Mutating a minibinder against a peptidylprolyl isomerase

Target, a peptidylprolyl isomerase: MGVTKETKKPGNGQCPQRGQTVGVHYVGTLTNGQKFDSSRDRNKIFEFGLGMGQVIRGWDEGVAQMSIGEVAVLTCTPDYAYGPQGYPPVIPPNSTLLFEVELIHIK

Starting binder: MKNIAEFRKKLEKLISKVEAFYEKYLKDDEEFEELFEALEDFNNKLADPLIFSAIAKRILEIIKKKNPEEYEKFKEEVDEIEELFSQ

All structures and binding effects described here are computed predictions, not measurements.

1. What does Ala38Leu/Ile51Trp do to the starting binder? Predicted binding is greatly reduced, so the starting design remains the parent, the best design so far. Ala38 rests on target Tyr87, and Ile51 on target Tyr82 and Tyr87. The variant cannot be placed reliably, perhaps because one or both larger side chains crowd this target loop.

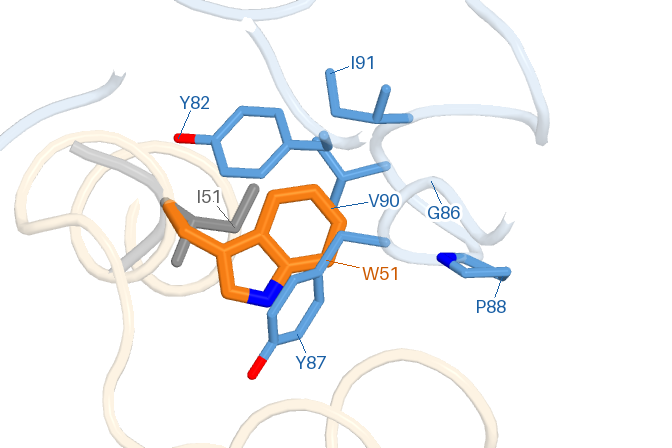
Ile51Trp overlaid on the parent's pose near target Tyr82 and Tyr87, with the old side chain gray, the new orange and target residues blue. These views use one predicted model apiece and draw its polar contacts as dashes; the description keeps to bonds found in a majority of the models.

2. How does Ala47Ile/Leu50Ala fare? It is strongly disfavored by the calculation. Ala47 lies against target Tyr87, while Leu50 reaches into an aromatic pocket of target Tyr26, Phe46, Trp59 and Phe99. No dependable complex emerges. Alanine probably leaves that pocket underfilled, though isoleucine may also be too bulky.

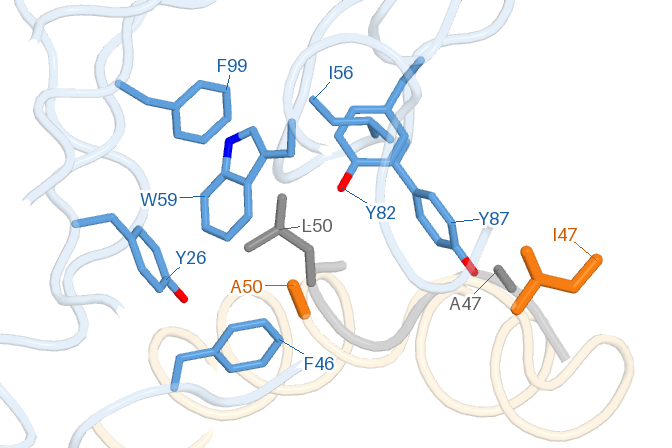
Ala47Ile/Leu50Ala with target Tyr26, Phe46, Trp59 and Tyr87.

3. What happens with Ser53Leu, in helix 3? The variant is predicted to bind better and becomes the parent. Serine only grazes the target, whereas leucine packs against target Arg42 and Phe46, plausibly burying more nonpolar surface at the pocket's rim.

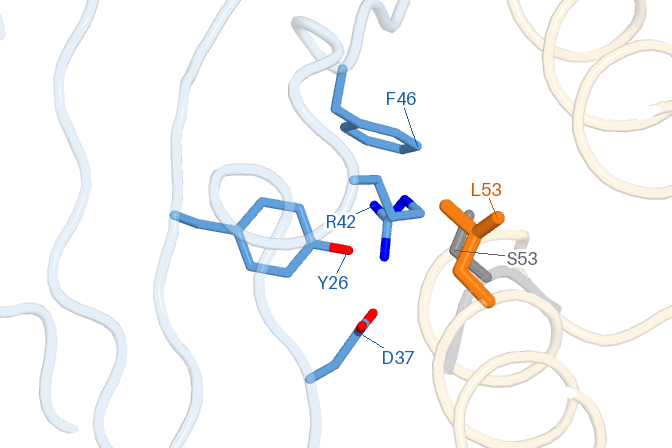
Ser53Leu beside target Arg42 and Phe46.

4. How does Ala38Thr/Asp41Met/Pro49Thr compare? It is a much poorer predicted binder. In the parent, Ala38 skims the target's Tyr87 loop, Asp41 hydrogen-bonds to that tyrosine, and Pro49 meets target Phe46. Losing the hydrogen bond may matter, but the variant's placement is uncertain and no mutation can be singled out.

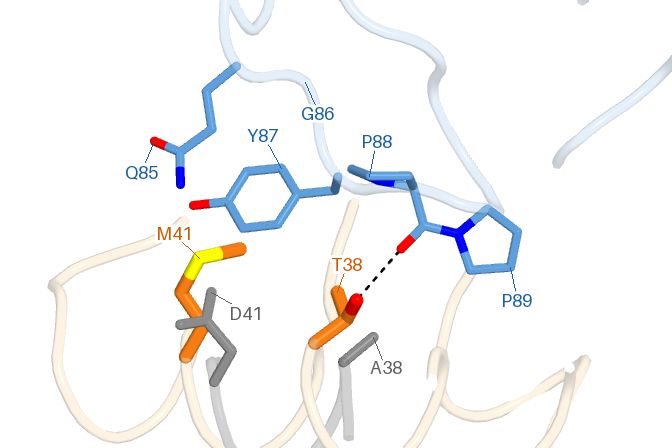
Ala38Thr/Asp41Met near target Tyr87, Pro88 and Pro89.

5. What comes of Pro49Arg/Ser86Ala? Predicted binding is improved, and both mutations are kept. Arg49, at the start of helix 3, retains the contact with target Phe46 and adds hydrogen bonds to target Gln54 and the backbone of target Glu47. Position 86 is marginal before and after, making arginine the likelier contributor.

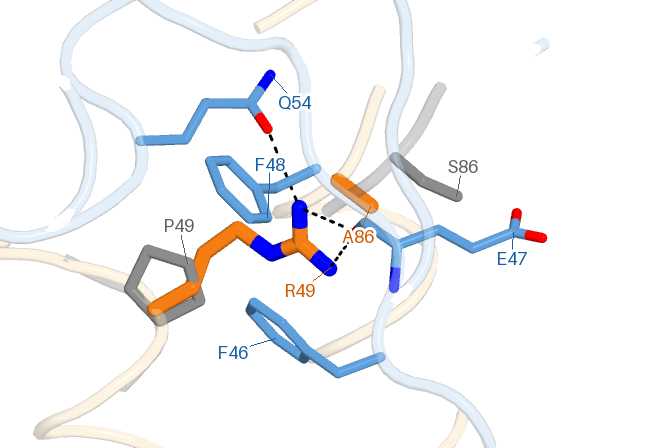
Pro49Arg/Ser86Ala with target Phe46, Glu47 and Gln54.

6. What is the effect of Phe42Ala/Asn43Ala, in helix 2? The pair is predicted to bind worse. Ala42 still touches target Tyr87, but the backbone hydrogen bond there disappears, as does Arg49's bond to target Glu47. Position 43 has no lasting contact either way. The phenylalanine ring may help hold the binder in shape.

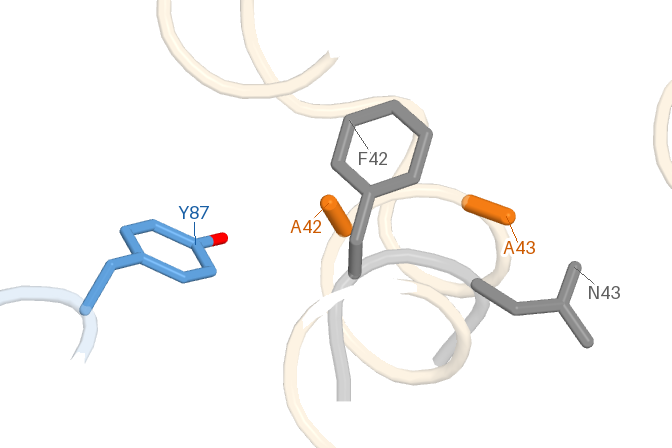
Phe42Ala/Asn43Ala with target Tyr87.

7. Where does Lys9Arg/Glu34Gly/Lys45Arg/Glu70Thr lead? It is favored by the calculation and becomes the parent. Lys45 hydrogen-bonds to target Gln85 alone; Arg45 packs against and hydrogen-bonds to target Gln85 and Tyr87, and also bonds to the target's Gly86 backbone. Its broad guanidinium group probably explains the gain, although it is not tested alone. Gly34 largely lets go of target Pro89, and positions 9 and 70 lie outside the interface.

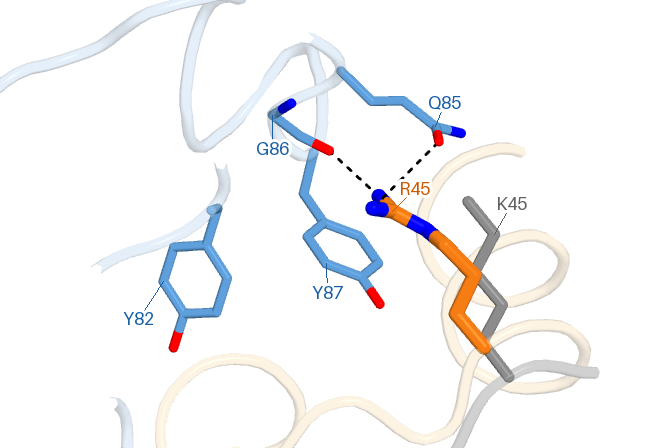
Lys45Arg beside target Gln85, Gly86 and Tyr87.

8. What about Arg45Val/Ile51Phe/Leu53Ser? Predicted binding is sharply reduced, and no reliable binding mode is found. Valine cannot reproduce Arg45's hydrogen bonds, serine reverses the favored mutation beside target Phe46, and phenylalanine may crowd target Tyr82 and Tyr87. Any of these could contribute.

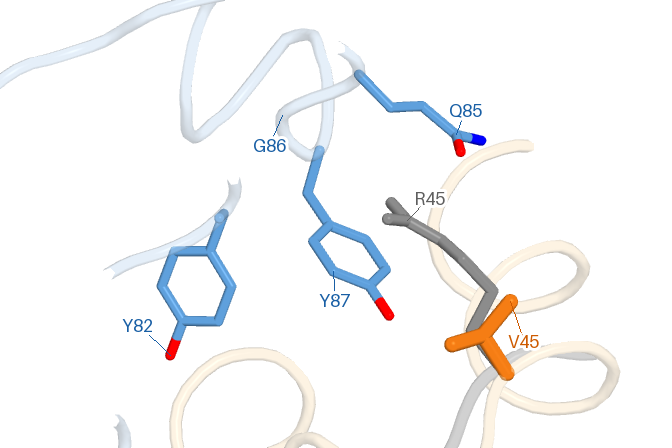
Arg45Val overlaid on the parent's pose near target Gln85, Gly86 and Tyr87.

9. How does the calculation treat Leu46Met/Leu53Lys/Lys57Met? Predicted binding is essentially unchanged, and the parent stays. Lys53 trades contact with target Phe46 for target Arg42, which Met57 also touches. One positive charge near that arginine is removed and another introduced, so the effects may cancel. Position 46 still only brushes target Tyr87.

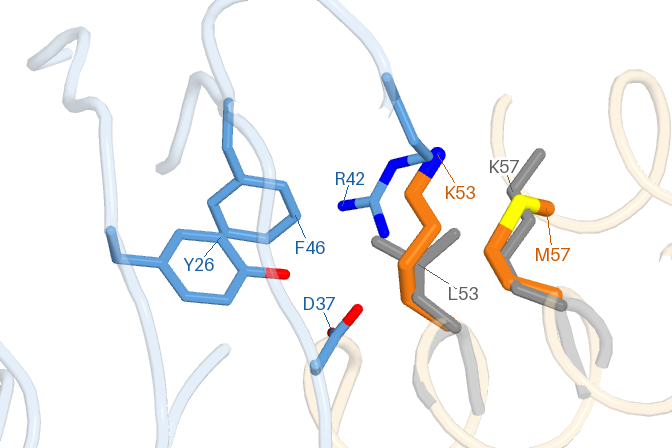
Leu53Lys/Lys57Met near target Arg42 and Phe46.

10. What follows from Leu46Arg/Leu50Ala/Ala54Ser? The variant is predicted to bind far worse and has no trustworthy placement. In the parent, Leu46 is peripheral, Ala54 sits against target Asp37, and Leu50 fills the aromatic pocket. As in trial 2, shortening Leu50 is the main suspect, though neither trial isolates it.

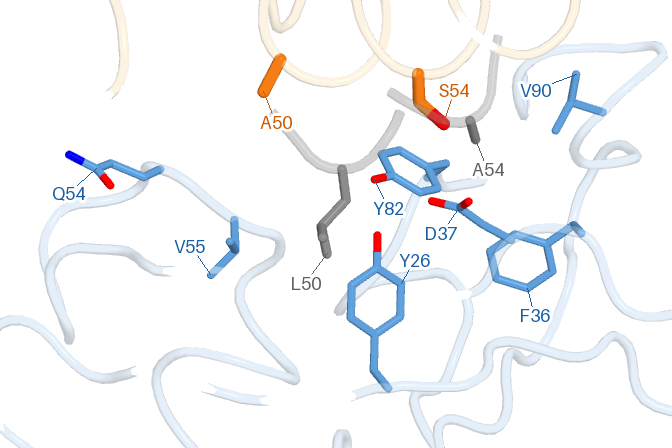
Leu50Ala/Ala54Ser overlaid on the parent's pose near target Tyr26, Asp37 and Val55.

11. What does Glu6Lys/Ala47Pro do? It gives a far poorer predicted binder. Position 6 stays clear of the target, while loop residue 47 loses most of its contact with target Tyr87, and Arg49 stops packing against target Gln54. Proline's constrained backbone may distort the turn into helix 3.

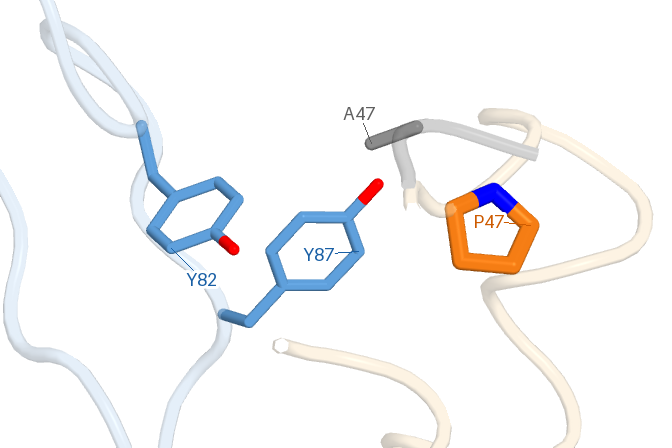
Ala47Pro beside target Tyr82 and Tyr87.

12. How does Arg45Phe/Ala86Gly turn out? The calculation strongly disfavors it. Phe45 keeps none of arginine's contacts with target Gln85, Gly86 and Tyr87, and Asp41 also comes away from that tyrosine. Gly86 gives up only a faint contact, so the lost arginine network is the more plausible cause.

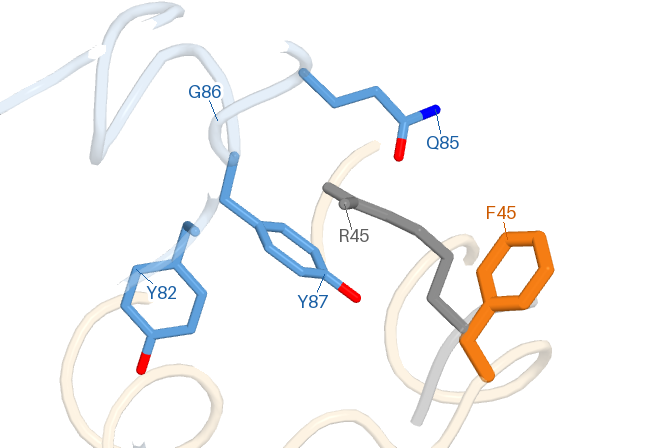
Arg45Phe with target Gln85, Gly86 and Tyr87.

13. What results from Leu53Gln/Lys75Glu/Glu77Leu? The variant is predicted to bind about as well as the parent, which is retained. Gln53 loosens the contact with target Phe46, while binder Arg58 gains one with target Val90, possibly compensating. Positions 75 and 77, in helix 4, stay off the interface.

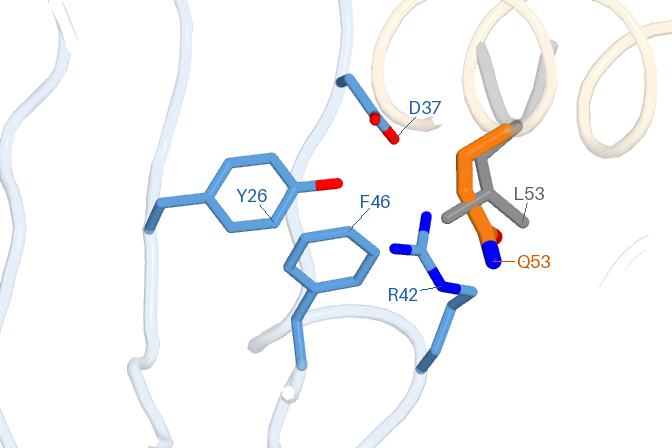
Leu53Gln near target Tyr26, Asp37, Arg42 and Phe46.

14. How does Glu31Tyr/Lys57Ser/Asp79Glu compare with the parent? It is a better predicted binder, and all three mutations carry forward. Tyr31 makes a new contact with target Pro89, a common pairing of rings. Ser57 replaces a like charge near target Arg42 with a hydrogen bond to it, and binder Arg58 now bonds to the target's Lys35 backbone. Either site may supply the gain; position 79 has no stable contact.

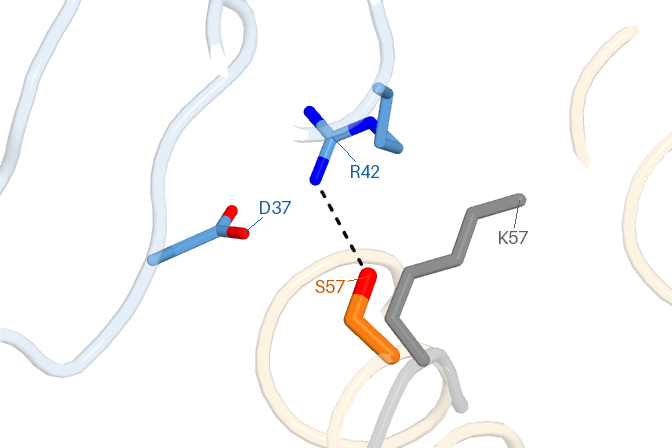
Lys57Ser beside target Asp37 and Arg42.

15. What happens with Tyr31Phe/Leu35Ile/Asp41Trp/Ala47Phe? Predicted binding is greatly reduced. Positions 31 and 35 still meet target Pro89, but Phe47 scarcely reaches target Tyr87. Trp41 lies against target Gln85 and Tyr87, while Arg45 loses its packing there and its bond to target Gly86, suggesting that the added bulk displaces it.

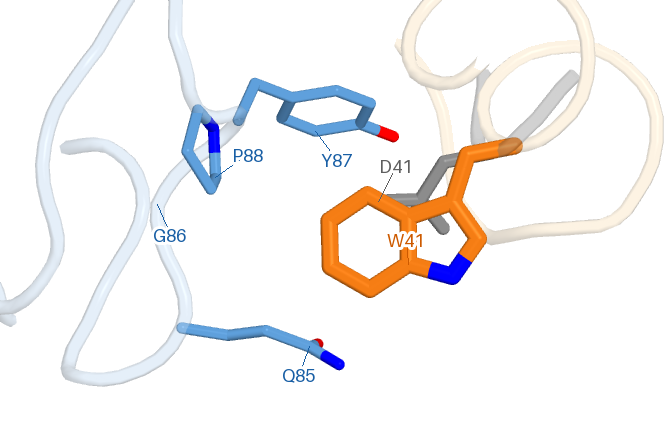
Asp41Trp near target Gln85, Gly86 and Tyr87.

16. What is the effect of Ala5Glu/Phe42Ala/Glu76Lys? It is heavily disfavored by the calculation. The mutated positions hardly touch the target, so their own contacts do not explain this. Elsewhere, Ala47 and Ile55 part from target Tyr87, and Asp48 loses its bond to the target's Ile56 backbone. Together with trial 6, this hints at a structural role for Phe42.

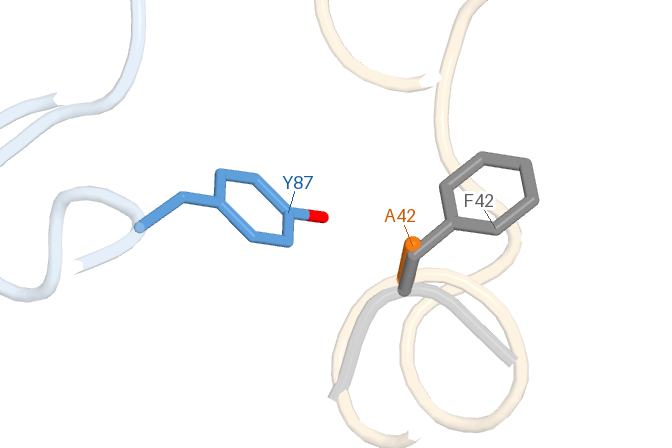
Phe42Ala with target Tyr87.

The best design comes from trial 14 and is predicted to bind far better than the starting binder. It carries Lys9Arg/Glu31Tyr/Glu34Gly/Lys45Arg/Pro49Arg/Ser53Leu/Lys57Ser/Glu70Thr/Asp79Glu/Ser86Ala.

Final binder: MKNIAEFRRKLEKLISKVEAFYEKYLKDDEYFEGLFEALEDFNNRLADRLIFLAIASRILEIIKKKNPETYEKFKEEVEEIEELFAQ

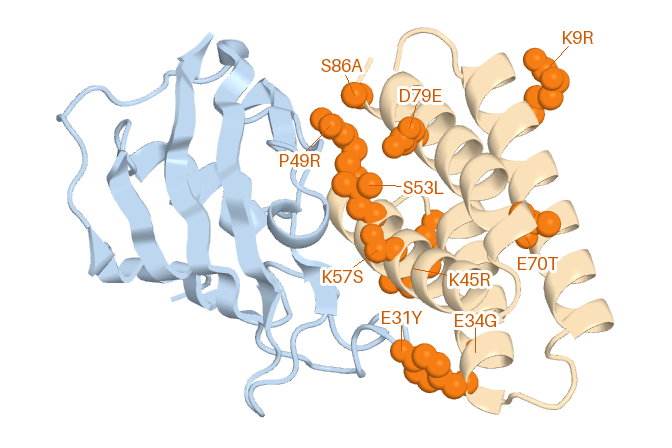
The final complex, with the target pale blue, the binder pale orange and side chains that differ from the start as orange spheres.

What does this target want from a binder? The predictions favor a hydrophobic anchor surrounded by hydrogen bonds. Leu50 fills the target's aromatic pocket, Asp48 bonds to target Tyr82 and Ile56, and Arg49 engages target Phe46, Glu47 and Gln54. Along the target's Tyr87 loop, they favor arginine at binder position 45, a small alanine at 47, and keeping Asp41 and Ile51, with Tyr31 and Leu35 against target Pro89. Near target Arg42, leucine is preferred to serine at binder position 53, although lysine and glutamine are tolerated alongside other mutations, and a neutral hydrogen-bonding residue appears to suit 57.

Judging from combined mutations, the predictions argue against shrinking Leu50 or Phe42, putting a hydrophobic residue at 45 or proline at 47, and adding bulk at binder positions 38, 41, 47 or 51.